# Side-chain replacements in a nanobody against a Pseudomonas transcriptional regulator

A lysine projects from the helical site on this Pseudomonas transcriptional regulator, and the starting nanobody met it with both framework and CDR3 side chains. All structures and binding changes here came from computational prediction, not measurement.

Target: MSMAMTSQQQVEYLIGQVNALVGQIKLAKNSKGELGRIQAAEQLGHLRGYLTSLEHGGLILQQDGGRLHAALDRYAHFLKGHA

Starting nanobody: QVQLVESGGGLVQAGGSLRLSCAASGRINSRYVMGWFRQAPGKERDIVAAILLGDGKTYYADSVKGRFTISRDNAKNTVYLQMNSLKPEDTAVYYCNAENPQADSEEERLSWGQGTQVTVSS

Here is the predicted structure of the unmutated complex.
């Protein structure tokens, strides 16, 4: 078993982390807590960086990258209270 | 697009248990975040629990931790909420929710059921 993740595994990891972010955002709204919102915003930033790295490395299909950017942008707007 | 139907609500004594079901009529796959929300009259709709269908990770509101369990049955395309040690404060309409963060359209992204009433008497 390889110790390093394949490109497909990295893409699947990112998809999973976007879904985890959605769960975190749902909880942050319910708790009304500023800490939860800050933690979700920090995670969102990390995931944007992860996605950018995959794109620069040519490790993600252009269509998949586009959908993930759109998702991250949408949930960034939700964190700002636009939802 | 996904249609959701909740069932299992009803009237129960404090300390009792109920199991809610959420049957999905459309395809639900690893990209979905499923959840239960509740709303009492005059209040905002609040998260109760969520489950990530990709890896099974679960999330719970603090007010229900240790008492409620969210789960799924892949074969039946159904998500459950087991509610134990019920309190009068749990009285609300409970809604099932399905979200696909990477959906191309808003209709595919977010779906809500019509809700099922849970009433907990003293």

Numbering is sequential along each chain, not an antibody scheme. That lysine, target K26, lay against binder F37 and I47, hydrogen-bonded to binder N97 and formed a salt bridge with binder E99. Every replacement below was in the binder, and each mutant was built from and compared with the working design, meaning the best so far.

## R31I/Y32T

The predicted outcome of R31I/Y32T was a large loss. In CDR1, R31 had made a backbone hydrogen bond to target N19, which Y32 only grazed. The mutant could not be placed reliably, so neither replacement can be singled out.

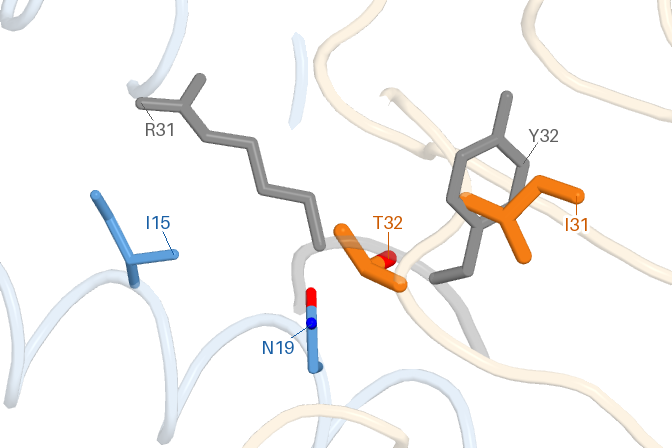
R31I/Y32T laid onto the earlier pose near target I15 and N19, with old side chains gray, new ones orange and target residues blue. In every panel, a dashed line is a polar contact in that particular model; the discussion ignores those that don't recur across predictions.

## Y59N

For Y59N, the computed binding call was a loss. In CDR2, Y59 had hydrogen-bonded to the backbone of target A20 and covered G23 and L27, whereas asparagine kept only L27. Glycine leaves an exposed patch on a helix, which a broad ring probably covers better than a short amide.

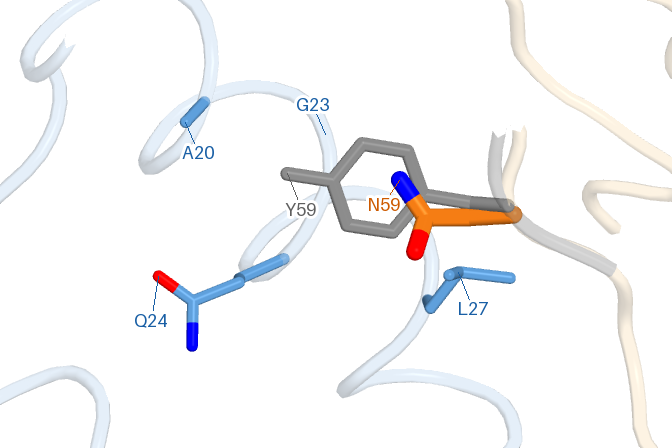
Y59N beside target A20, G23, Q24 and L27.

## L52V

With L52V in the sequence, predicted affinity was lower. Valine still touched target N19 and A20 from CDR2, as leucine had. Elsewhere, binder Y59 gained target Q24 and binder R109 lost target F78. These shifts do not clearly explain the drop.

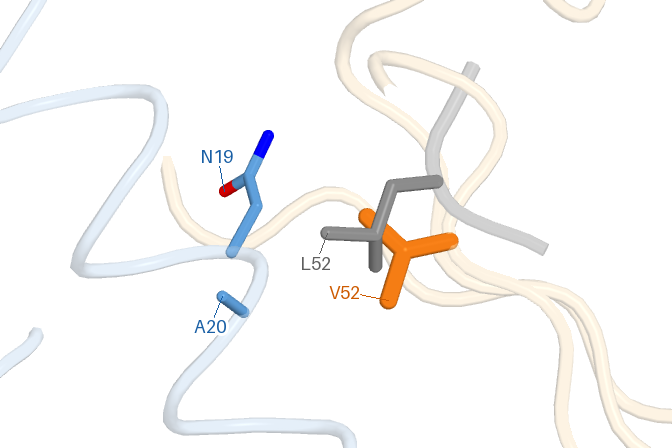
L52V beside target N19 and A20.

## L52F

In a word, L52F was predicted to be worse, and by a wide margin. Leucine had fitted against target N19 and A20, but phenylalanine yielded no trustworthy complex. The rigid ring may be too bulky this close to the helix.

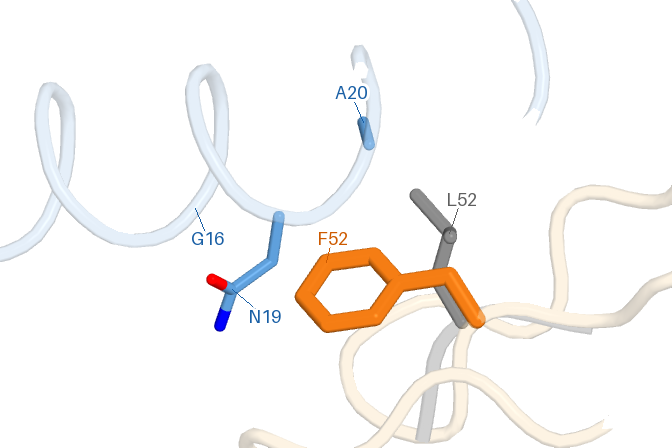
L52F near target G16, N19 and A20.

## Q102L

With Q102L, modelled association was favored over the working design. In CDR3, glutamine had rested against target I15 and L68. Leucine kept both and added a backbone hydrogen bond to target R67. A hydrocarbon side chain plausibly suits those greasy neighbors better than an amide does. Q102L was carried forward.

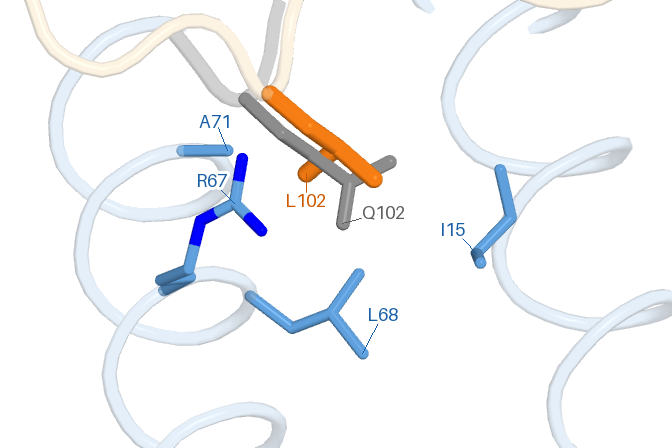
Q102L among target I15, R67, L68 and A71.

## R31H/V33I

R31H/V33I came out as a predicted loss. In the working design, R31 formed a salt bridge with target E12, though it also lay near the like-charged target R67. Histidine gave up both while keeping target I15 and the backbone bond to N19. I33 touched target N19 and V22 just as valine had, and binder Y59 slipped off target G23. Either lost contact could have contributed.

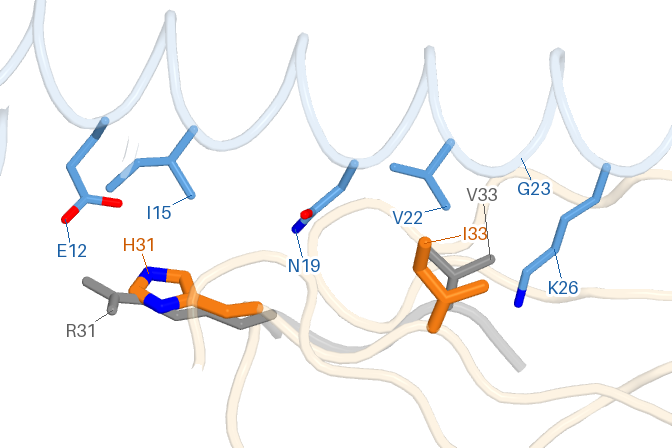
R31H/V33I with target E12, I15, N19, V22, G23 and K26.

## P101G/L102V

The prediction for P101G/L102V was weaker binding. In CDR3, P101 had nestled against target V18, N19, V22 and Y75, while glycine offered only backbone bonds to N19 and R74. V102 kept target I15 and L68 and added V18, but lost the bond to R67. Removing proline's ring may have cost both packing and rigidity, though its effect was not isolated.

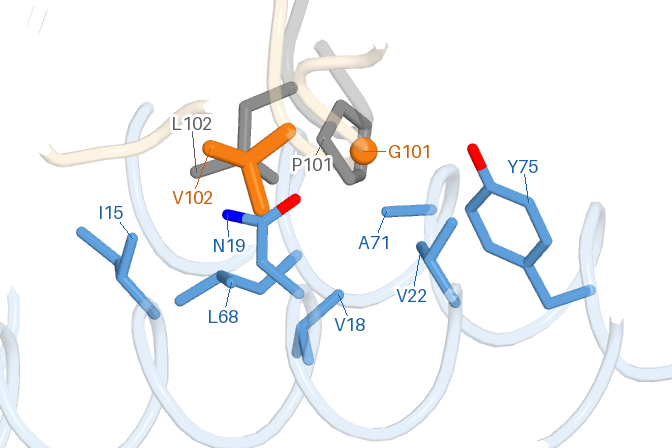
P101G/L102V among target I15, V18, N19, V22, L68, A71 and Y75.

## E99D

Once E99D was introduced, expected affinity fell sharply. E99 had paired with target K26, hydrogen-bonded to Y75 and leaned against V22 and Y75. Aspartate gave no dependable pose. It keeps the charge but is one methylene shorter, which suggests that reach matters here.

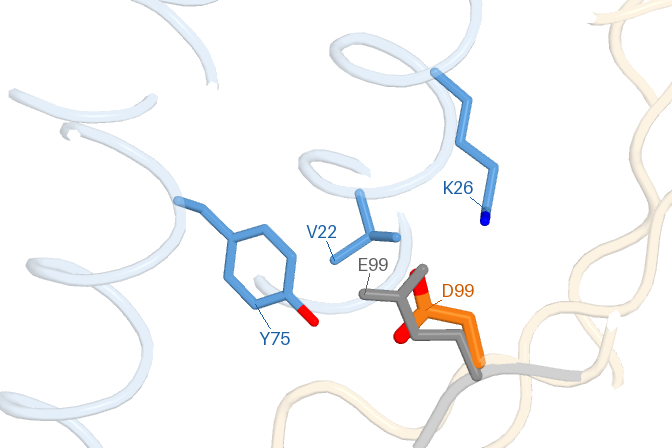
E99D laid onto the earlier pose near target V22, K26 and Y75.

## R31M/A50Q

I'd sum up the prediction for R31M/A50Q as much worse. Methionine cannot reproduce R31's salt bridge to target E12, and glutamine added bulk at a CDR2 position with no consistent target contact. Without a reliable complex, the cause remained unclear.

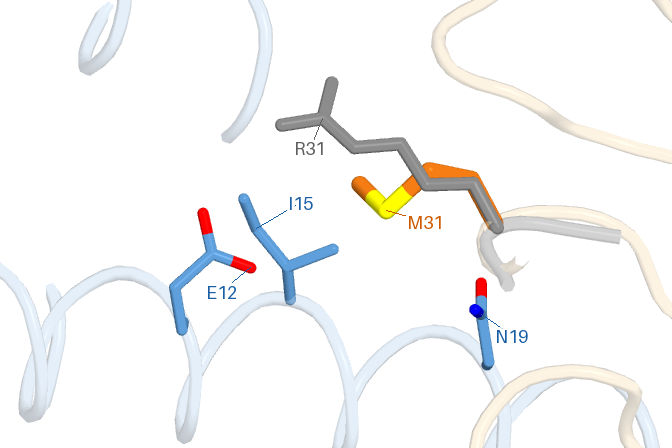
R31M laid onto the earlier pose near target E12, I15 and N19.

## Y59W/L102V

For Y59W/L102V, modelled association was strongly disfavored. Tryptophan covered target A20, G23 and L27 but lacked tyrosine's bond to the A20 backbone. V102 kept target L68 while losing I15 and the R67 bond, and binder L52 came away from target N19 and A20. The larger ring may have displaced its neighbor, but valine could also be responsible.

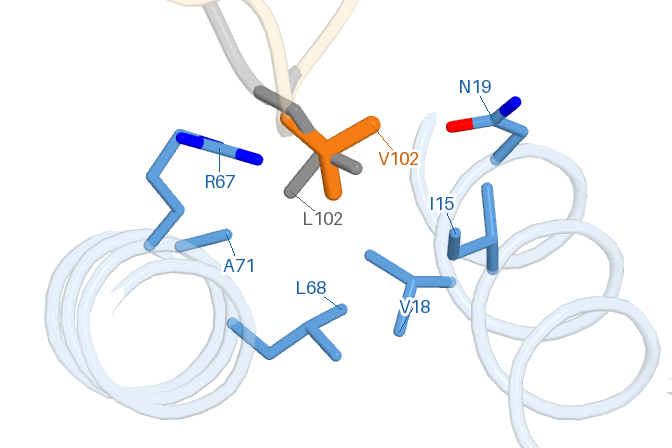
L102V near target I15, V18, N19, R67, L68 and A71.

## N97Y/P101A

The computed result of N97Y/P101A was a heavy loss. It removed N97's hydrogen-bonding amide beside target K26, along with the proline ring that lay against target V18, N19, V22 and Y75. No convincing pose emerged, and either CDR3 change might account for that.

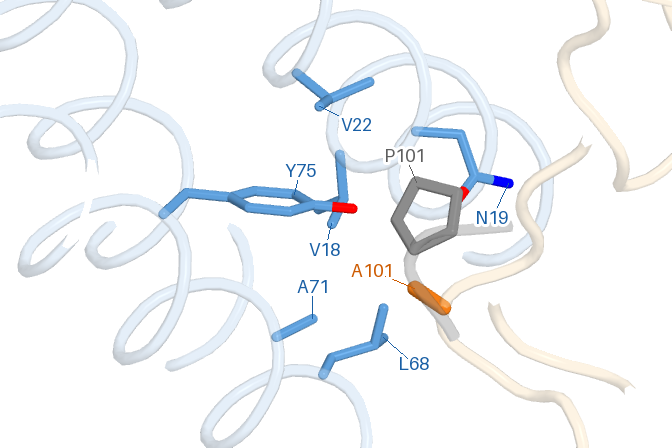
P101A near target V18, N19, V22, L68, A71 and Y75.

## R31H/Y59F

The binding call for R31H/Y59F was a predicted gain. H31 kept only target I15, shedding the E12 salt bridge, the N19 backbone bond and the like-charge approach to R67. F59 gave up the hydrogen bond to target A20 but lay across A20, G23 and L27, a nonpolar strip that plausibly suits a plain ring. Neither replacement was tested alone, and both entered the working design.

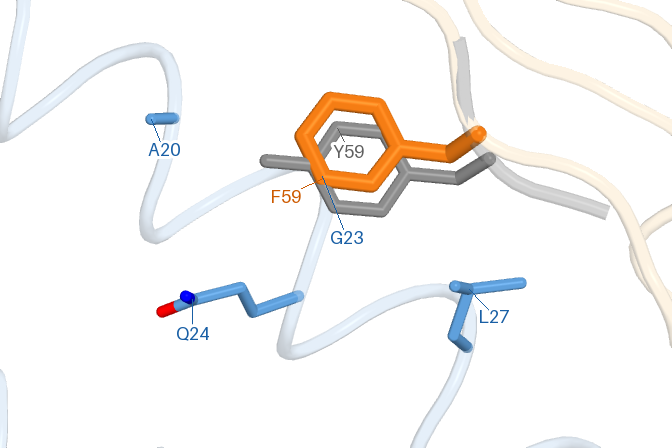
Y59F beside target A20, G23, Q24 and L27.

## L52I/F59H/L102W/A103G

With L52I/F59H/L102W/A103G, predicted affinity was far lower, and the complex could not be modelled with confidence. The replacements altered the branching beside target N19 and A20, put a polar ring over G23 and added bulk at I15 and L68. Binder A103 had only skimmed target R67 and R74. Their effects cannot be separated.

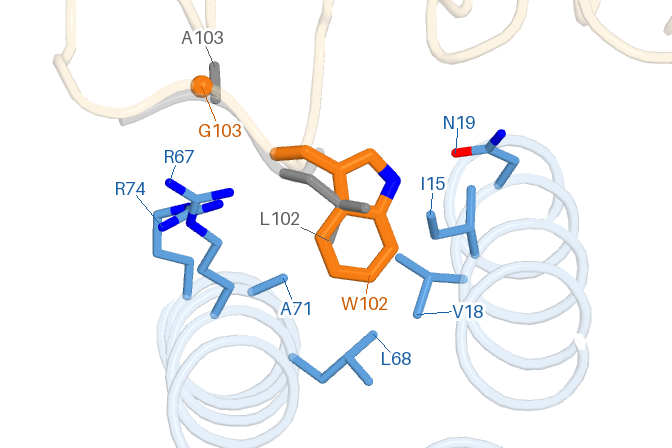
L102W/A103G near target I15, V18, N19, R67, L68, A71 and R74.

## Y32F/V33I/L52V/D55N

My one-word reading of the prediction for Y32F/V33I/L52V/D55N is better. I33 kept valine's contacts with target N19 and V22 and added a backbone bond to N19, while V52 retained N19 and A20. F32 brushed target N19 and N55 brushed G16 and Q17, where neither predecessor had made steady contact.

All four were carried forward. L52V had fared worse alone, as had V33I alongside R31H, so their value may depend on the surrounding residues.

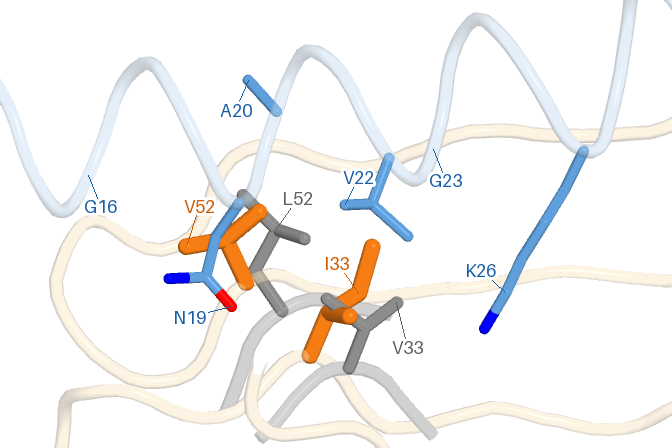
V33I/L52V with target G16, N19, A20, V22, G23 and K26.

## F32Y/N55D/F59Y/L102Q

For F32Y/N55D/F59Y/L102Q, computed association was heavily disfavored, with no reliable pose. These reversions restored polar groups where F59 had covered target A20, G23, Q24 and L27 and where L102 had met I15 and L68. They also undid the replacements near target N19, G16 and Q17. The result fits the earlier gains without showing which mattered most.

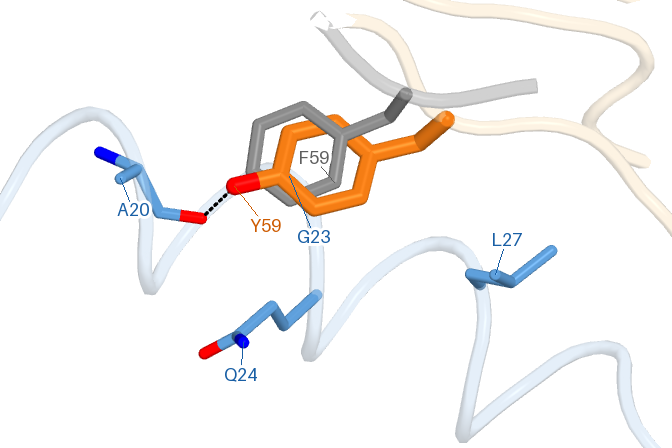
F59Y near target A20, G23, Q24 and L27.

## R109Y

R109Y produced a large predicted loss. In CDR3, R109 had lain against target R74 and F78, despite sharing R74's charge. Tyrosine removed that apparent repulsion and still touched R74, but lost F78. Farther away, binder I33 lost target N19 and binder V52 lost target A20. Arginine's long, flexible chain may have helped seat the whole nanobody.

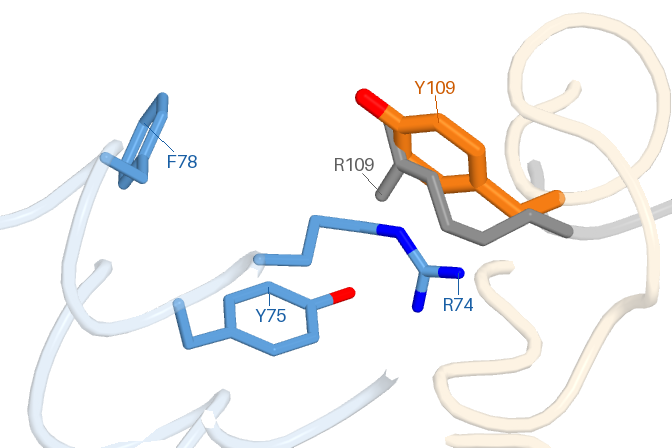
R109Y beside target R74, Y75 and F78.

## H31N/F59Y

The modelled call for H31N/F59Y was a steep loss. In the current working design, H31 hydrogen-bonded to target E12, touched E12 and I15, and made a backbone bond to N19. Asparagine offers less surface there, while tyrosine returned a hydroxyl to the strip around target G23. With the pose uncertain, either explanation remains possible.

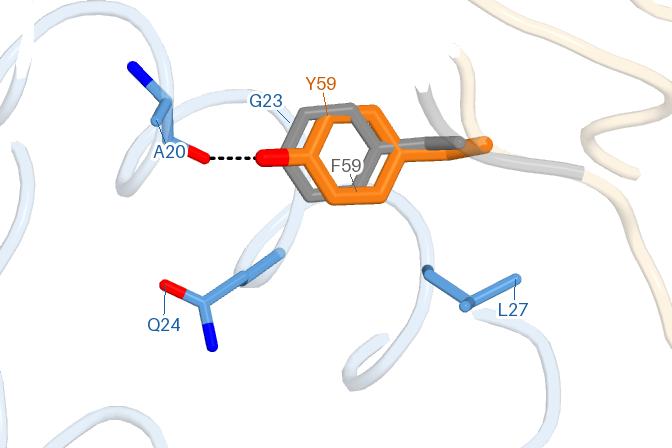
F59Y near target A20, G23, Q24 and L27.

## S30R/F59V

After S30R/F59V, expected affinity was much lower. R30 gained a salt bridge to target E12, where serine had made no lasting contact. However, V59 kept only target G23 and L27, dropping A20 and Q24, and binder I33 lost target N19 and V22. The new charge pair apparently could not offset the lost packing.

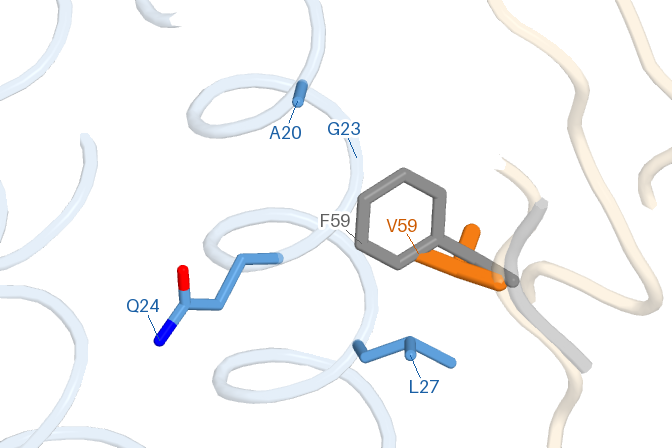
F59V beside target A20, G23, Q24 and L27.

## I33L/F59I/E99S/L102S

Put briefly, I33L/F59I/E99S/L102S was predicted to be far worse. It reshaped the side chain at target N19 and V22, removed the ring over G23, deleted the charge paired with K26 and left a small polar group facing I15 and L68. No credible complex remained to tell these effects apart.

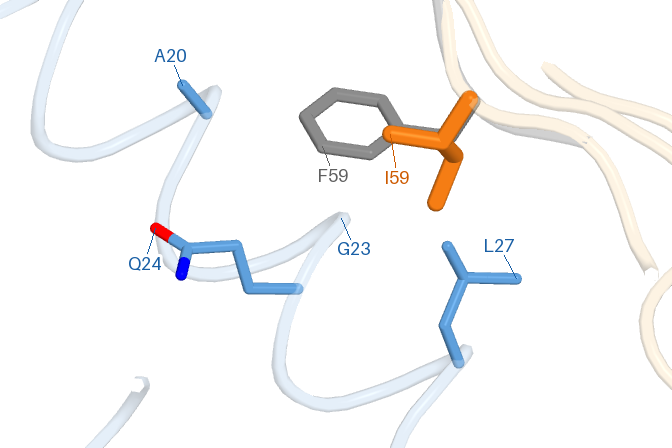
F59I laid onto the earlier pose near target A20, G23, Q24 and L27.

## What this target wants from a binder

The best design overall carried R31H/Y32F/V33I/L52V/D55N/Y59F/Q102L. It was predicted to bind far better than the starting nanobody, with a confidently modelled interface.

Final nanobody: QVQLVESGGGLVQAGGSLRLSCAASGRINSHFIMGWFRQAPGKERDIVAAIVLGNGKTFYADSVKGRFTISRDNAKNTVYLQMNSLKPEDTAVYYCNAENPLADSEEERLSWGQGTQVTVSS

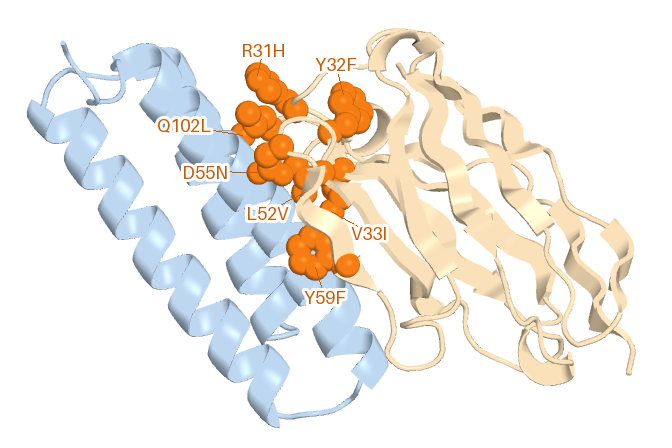
The whole final complex, with the target pale blue, the binder pale orange and side chains that differ from the start as orange spheres.

The predictions favor a full-length glutamate at binder 99, reaching target K26 and Y75. Binder N97, F37 and I47 completed the surroundings of that lysine, and binder D104 paired with target R67, although none of these was varied alone.

They also favor nonpolar side chains of the proper size. Leucine at binder 102 suited target I15 and L68 and was the only gain isolated to one replacement. Phenylalanine at 59 covered the strip from target A20 to L27, and proline at 101 fitted against V18, N19, V22 and Y75. Compact aliphatic residues at binder 33 and 52 flanked target N19, while histidine at 31 met target E12 and I15. Support for these choices came mostly from combined replacements.

The predictions argue against shortening binder 99, putting phenylalanine at 52 or placing a small side chain at 59. They also caution against judging charges in isolation: replacing binder R109 beside target R74 fared badly, and a new salt bridge to target E12 did not rescue a mutant that had lost packing along the helix.